Side-chain edits at the interface of a nanobody and an Austwickia transcriptional regulator

The starting design is a 125-residue nanobody that lies across a strand region of its target, a transcriptional regulator from Austwickia (possibly a single domain of it).

Target sequence: MEEFNKLIHSPIRLKILALLAGTNQTTHAHLQEVLGISPQHLSKQLKLLSDKGLIVTFKARKEGGSETVVFATPRGLSEFKKHRATLLHILNSLDKSPR

Starting nanobody: QVQLVESGGGVVQTGDSLMLSCTVSGHISDDSGVGWFRQTPRKQREFVAAIFPDDDSAIYGNSVKGRFTVSRDNAKNMVYLRMNSLKPEDTAVYFCAVVQNYSAGTLNEESFQYWGQGTQVTVSS

Structure prediction before any mutation:
Amino acid sequence: MEEFNKLIHSPIRLKILALLAGTNQTTHAHLQEVLGISPQHLSKQLKLLSDKGLIVTFKARKEGGSETVVFATPRGLSEFKKHRATLLHILNSLDKSPR
Amino acid sequence: QVQLVESGGGVVQTGDSLMLSCTVSGHISDDSGVGWFRQTPRKQREFVAAIFPDDDSAIYGNSVKGRFTVSRDNAKNMVYLRMNSLKPEDTAVYFCAVVQNYSAGTLNEESFQYWGQGTQVTVSS
């Protein structure tokens, strides 16, 4: 079995990077809503990604408070694309007879 | 001690281009990240762009992606923000900021230790 990127190969972290690959940025609040997890759980997941340089977070001030905005870094998008390619290769190998 | 000075702000018209400069002085580690932020008259601070130390790759906020470009001149210890296709919504005070010890790619707003005084950009119709 091929080696996975274990940091990215997580239900929650994979969805985070997949969403960022499509939208460039999102918010902590939107991720909570889409993923259906607590703010504390999400913050732990984001820290795991940010500590490896795959995302960055910034506070944006808005009327009545602030929000946390989340971006994938160029490294995060690259590593996500590599991981996606590995998954597709594995699935295609399982679906096809070797030649 | 690190000091940051922004320059290049001014009054321009919709559709114009402008280049901001950030001069970084003092002792800076090779592992420093530089970001651009802006504050509008309505009090909302917004992330604009950041440039990474490893390979000069950059990220951009959605409101400026495709129109703004951040670049770095290490020989002059300067960072630039080229702003094309300016809109009235781009009117703001622009700040550059530095985080030192950007290692393994951790970069967030709370990590920025040094900030410039800001330069005003005004885009009129």

Residues are numbered sequentially along each chain, not by an antibody scheme. Binder F37, F47 and F112 pack around target F58, and binder F47 and I59 meet target F71. In CDR2, F52 and S57 rest on target P74, while L107 in CDR3 covers target V56. Framework residues Y60, N62 and K65 hydrogen-bond to the target loop at N24 and Q25. All structures and effects described here are model predictions, untested by experiment. Each trial edits the parent, the best design up to that point.

Trial 1, A58T/G105K/T106S, changes residues that only graze the target, at P74, S50/I55 and S50 respectively. The variant scores level with the parent, which is retained. Binder S106 hydrogen-bonds to target S50 and D51, but these bonds, probably exposed to water, bring no net gain.

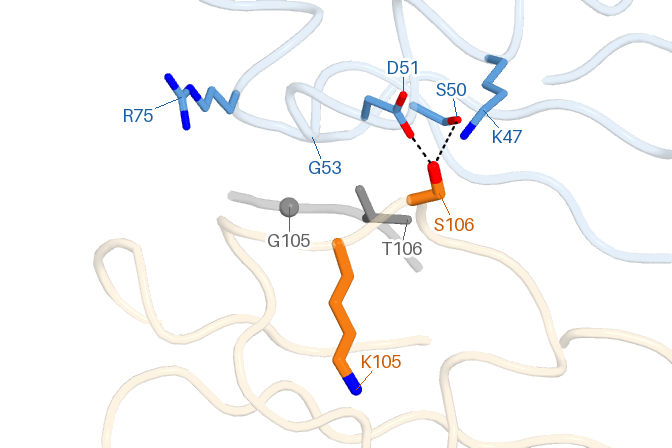
T106S and G105K near target S50 and D51, with old side chains gray, new ones orange and target residues blue. Only one of the repeated predictions is pictured each time, with dashes for its possible hydrogen bonds; a bond that most other predictions lack is treated as absent in the text.

Trial 2, A104L/L107I, replaces a CDR3 alanine that brushes target D51 and the leucine on target V56. The modelled interaction is essentially unchanged, and neither edit is kept. Binder I107 pairs its backbone with target T57 and F58, perhaps offsetting the lost packing.

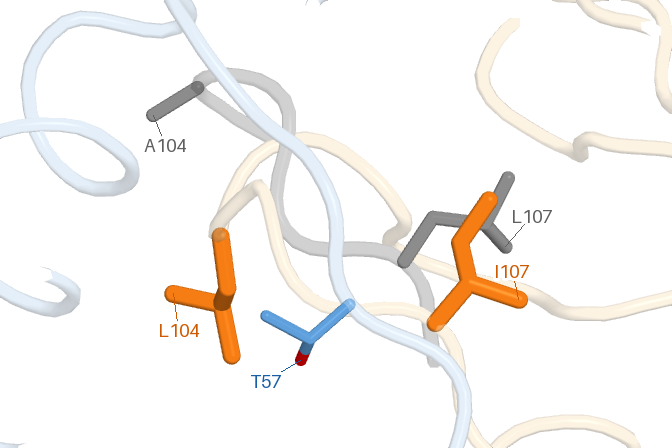
L107I and A104L with target T57.

Trial 3, A58L/F112D, alters a CDR2 residue at the edge of target P74 and the ring that packs on target F58. It scores far below the parent and has no reliable binding mode. Placing a carboxylate against an aromatic surface is the likelier cause, although A58L is not tested alone.

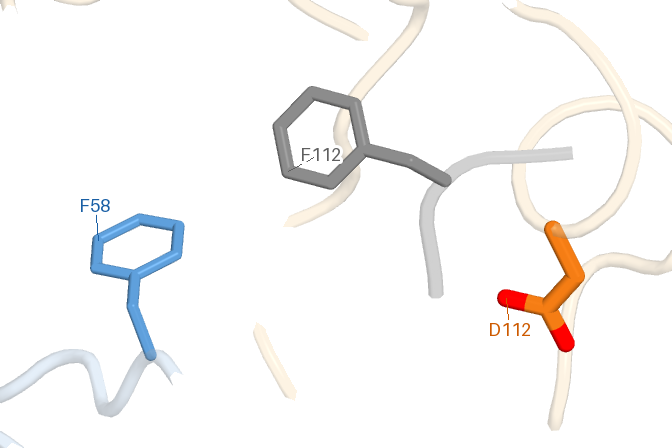
F112D beside target F58, with the variant superimposed on the parent's pose.

In trial 4, S57G/I59E/G105M, the original residues pack on target P74, pack on target F71 and skim target S50/I55, respectively. The variant underperforms badly in silico, and its placement is uncertain. Glutamate probably suits the nonpolar face of target F71 poorly.

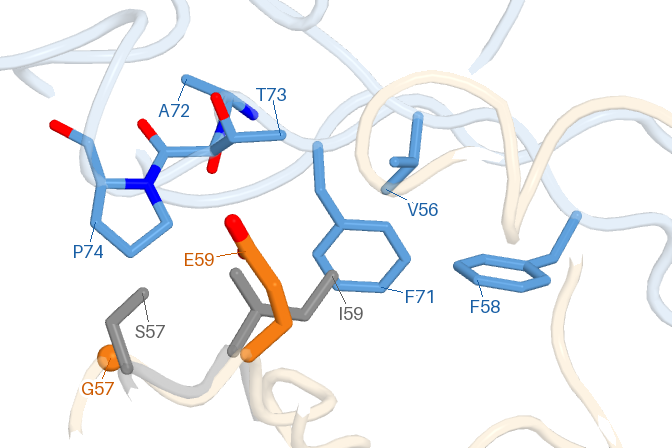
I59E and S57G near target F71 and P74, superimposed on the parent's pose.

Trial 5, S103A/G105K, changes a CDR3 serine without a stable target contact and the glycine near target S50 and I55. The modelled interaction gets stronger, and this variant becomes the parent. Binder A103 still makes no lasting contact and K105 only brushes target V56, so the contacts do not explain the gain.

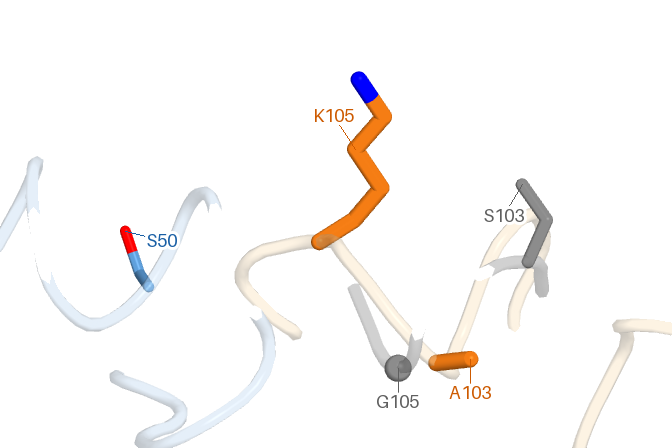
G105K and S103A with target S50.

Trial 6, I59G/A103S, removes the isoleucine, which in this parent packs on target P74, and restores serine at the noncontacting position 103. It scores below the parent. The pose shifts, binder G59 barely reaches target Q25 and F71, and binder F47 leaves target F71. Lost nonpolar bulk is a plausible cause, but the reversion may contribute.

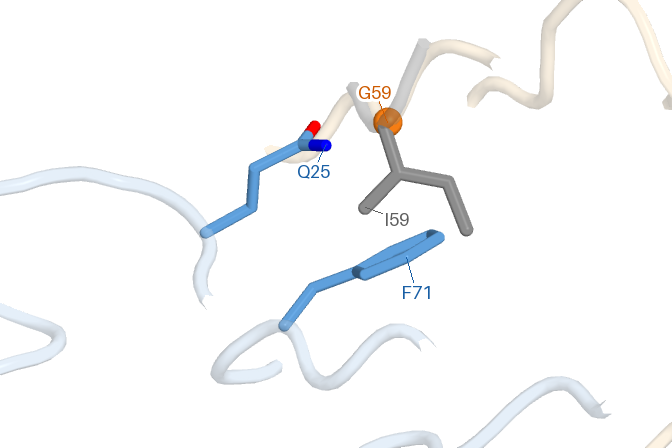
I59G with target Q25 and F71.

Trial 7, A104G/L107I, edits the alanine beside target D51 and G53 and the leucine on target V56. Here the modelled interaction gets weaker. Binder I107 packs on target V56 and F58 and makes backbone bonds to target T57 and K59, but the binder moves, losing packing on target F71 and T73. Since L107I was tolerated in trial 2, added loop flexibility from glycine may be responsible.

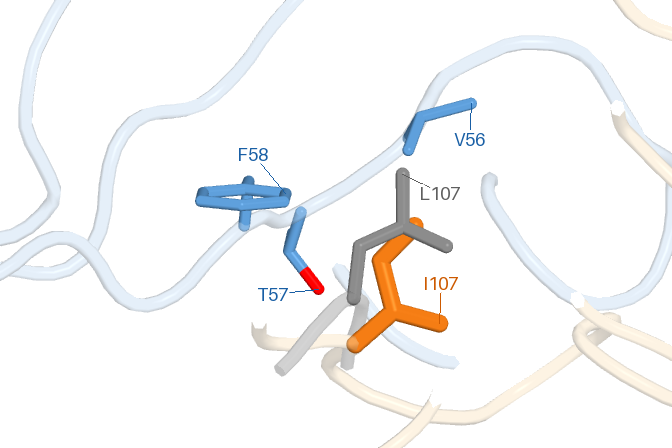
L107I with target V56, T57 and F58.

Trial 8, S57G/Q100L/N101D, replaces the serine on target P74 and two CDR3 residues with no steady contact. The variant outperforms the parent in silico and replaces it. The new residues make little or no contact, but binder D31 and D54 now form salt bridges with target R75. The edits may help indirectly, by letting the loops settle around this arginine.

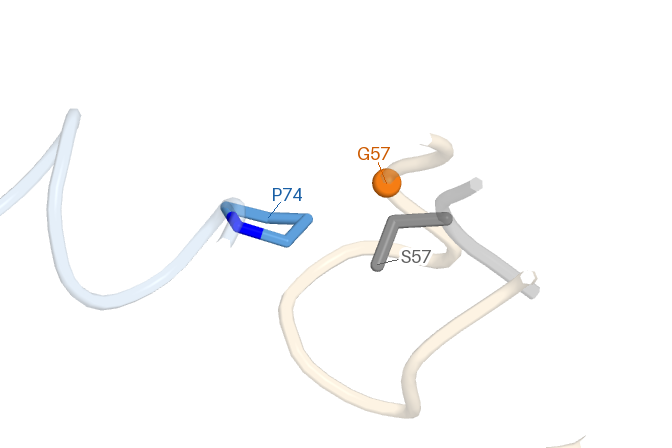
S57G beside target P74.

Trial 9, G33I/A58T, changes a noncontacting CDR1 glycine and the alanine bordering target P74. It scores above the parent, and both edits are carried forward. Neither adds a direct contact, although binder L107 gains packing on target G53 and binder E109 bonds to the backbone of target K59. Better support of CDR3 is one possible explanation.

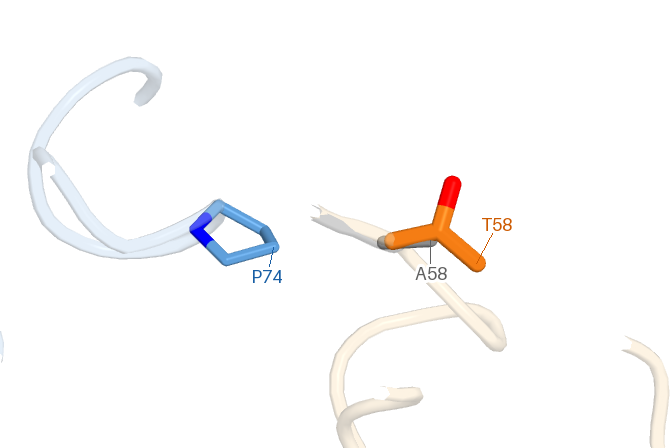
A58T beside target P74.

Trial 10 is Y102W/L107S. In the parent, Y102 hydrogen-bonds to the backbone of target G53 and packs on target G53 and R75, while L107 covers target G53 and V56 and makes backbone bonds to target S50 and T57. The modelled interaction gets much weaker. Binder W102 packs on target G53 and V56, but S107 only grazes target K47 and D51. Serine is probably too small and polar to anchor the loop.

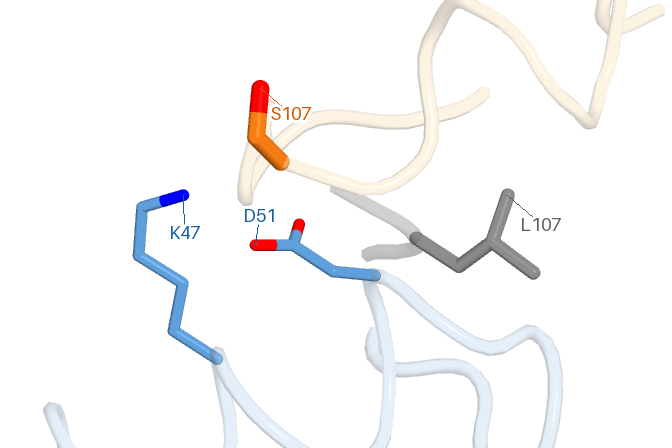
L107S with target K47 and D51.

Trial 11, I59V/Y102M/E109H, alters the isoleucine on target F71, the tyrosine on target G53 and R75, and a glutamate that lies along target T57 to K59. The result falls far below the parent, with no dependable pose. Several anchors change together, so the loss cannot be assigned to one.

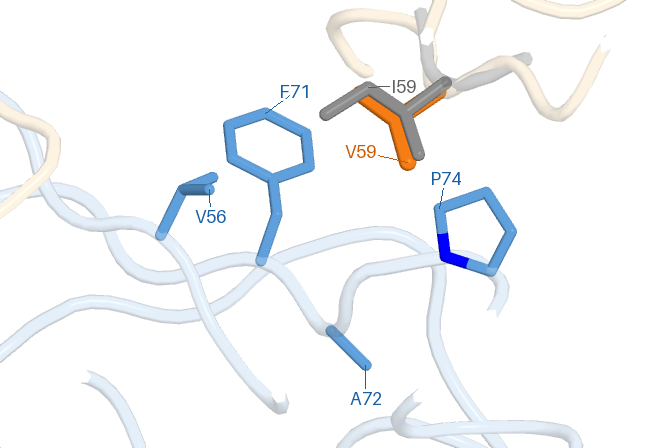
I59V near target V56, F71 and P74.

Trial 12, T106Y/L107Y/F112I, replaces the residues that hydrogen-bond to target D51, cover target V56 and pack on target F58. It underperforms by a wide margin in silico, and no convincing complex emerges. The tyrosines may crowd the surface, while isoleucine lacks the flat ring of binder F112.

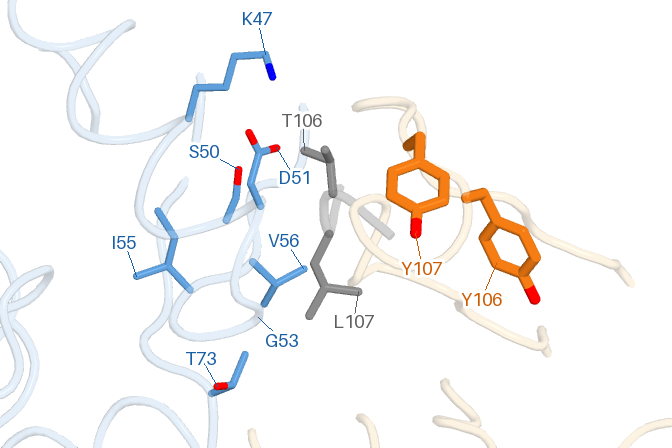
L107Y and T106Y near target S50, D51 and V56, superimposed on the parent's pose.

Trial 13, F52D/Y102D, substitutes the rings lying on target T73/P74 and G53/R75. The variant scores far below the parent and has no settled placement. Despite the positive charge of target R75 nearby, short carboxylates apparently cannot replace the aromatic packing.

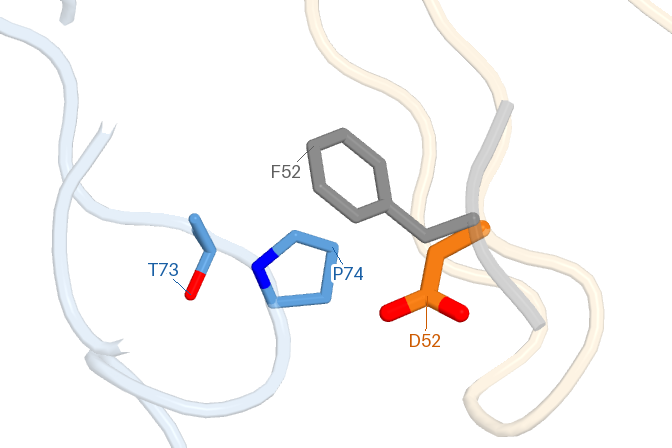
F52D near target T73 and P74, superimposed on the parent's pose.

Trial 14, L107I/N108Y, edits the leucine on target G53 and V56 and an asparagine that skims target V56 and T57. The modelled interaction weakens. Binder I107 keeps target V56 but loses the G53 packing and the backbone bonds, and Y108 adds only glancing contacts. Either edit could disturb the loop's fit.

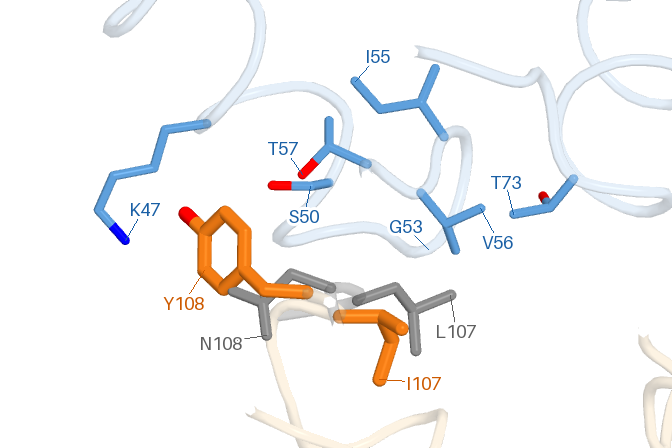
L107I and N108Y near target S50, V56 and T57.

Trial 15, D31N/Y102W, changes an aspartate that now only brushes target R75 and the tyrosine on target G53 and R75. It scores on a par with the parent and is not adopted. Binder W102 preserves the packing without the hydrogen bond, which points to L107S as the main liability in trial 10.

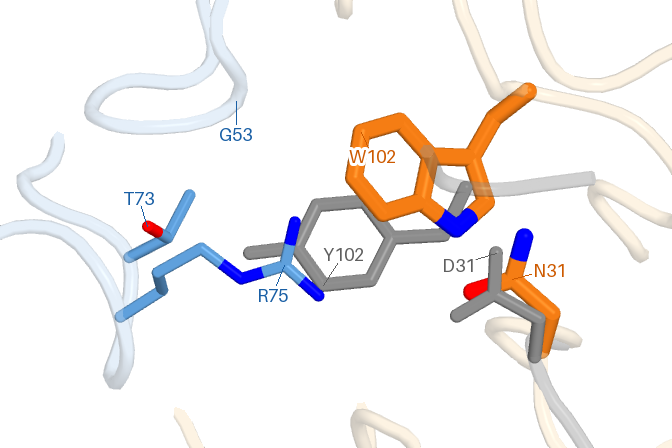
Y102W and D31N with target G53, T73 and R75.

Trial 16, Y102F/N108Y, removes the hydroxyl of that same tyrosine and enlarges the asparagine near target V56 and T57. The variant underperforms heavily in silico. Binder F102 has no stable contact, and binder L107 loses its hold on target S50 and G53. Phenylalanine may need a polar group to stay seated, but N108Y also accompanied the decline in trial 14.

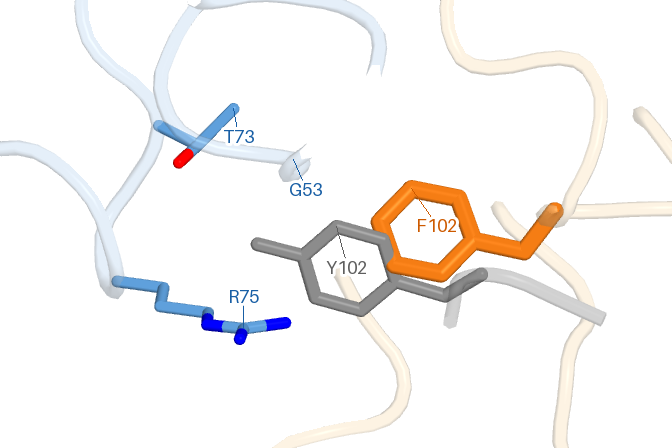
Y102F with target G53, T73 and R75.

Trial 17, T58V/F112N, replaces the threonine bordering target P74 and the ring on target F58. The modelled interaction becomes far weaker. Binder V58 remains peripheral, N112 makes no lasting contact, and the shifted pose loses packing on target R75 and the bond to target D51. As in trials 3 and 12, loss of the ring is the probable cause.

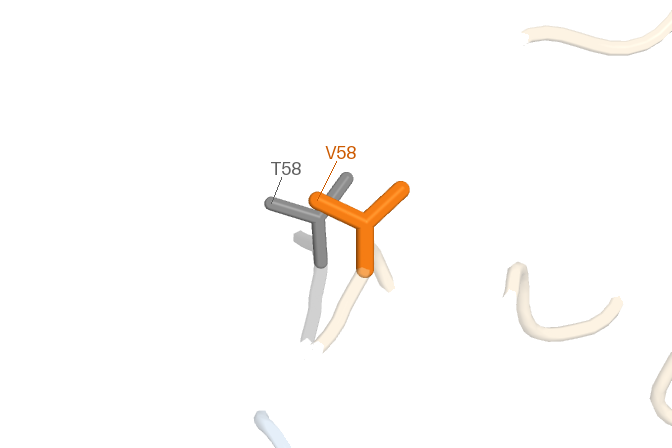
T58V, with no target residue close enough to be drawn.

The best design is that of trial 9, which carries G33I/S57G/A58T/Q100L/N101D/S103A/G105K. It scores far above the starting design, and its interface is predicted with confidence.

Final nanobody: QVQLVESGGGVVQTGDSLMLSCTVSGHISDDSIVGWFRQTPRKQREFVAAIFPDDDGTIYGNSVKGRFTVSRDNAKNMVYLRMNSLKPEDTAVYFCAVVLDYAAKTLNEESFQYWGQGTQVTVSS

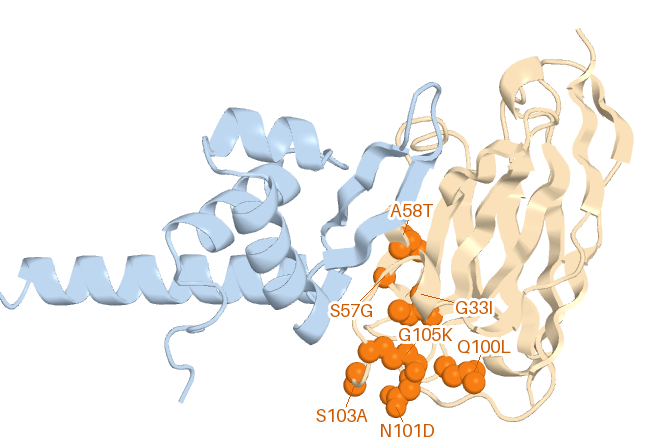
The final complex, with the target pale blue, the binder pale orange and side chains that differ from the start as orange spheres.

The predictions favor a binder that covers target F58 and F71 with aromatic and aliphatic side chains (binder F37, F47, F112 and I59) and keeps F52 on target T73 and P74. They favor leucine at binder 107 over target V56, CDR3 backbone pairing with target T57, and tyrosine or tryptophan at binder 102 against target G53 and R75. Polar contacts complete the interface: binder D54 with target R75, binder T106 with target D51, and binder Y60, N62 and K65 with the target N24/Q25 loop. Charged or small polar replacements at binder 52, 59, 102, 107 and 112 are best avoided, as is tyrosine at 108, although each was tried only alongside other edits. The predicted gains come from combined edits at the rim or outside the contact surface, with the main anchors left in place.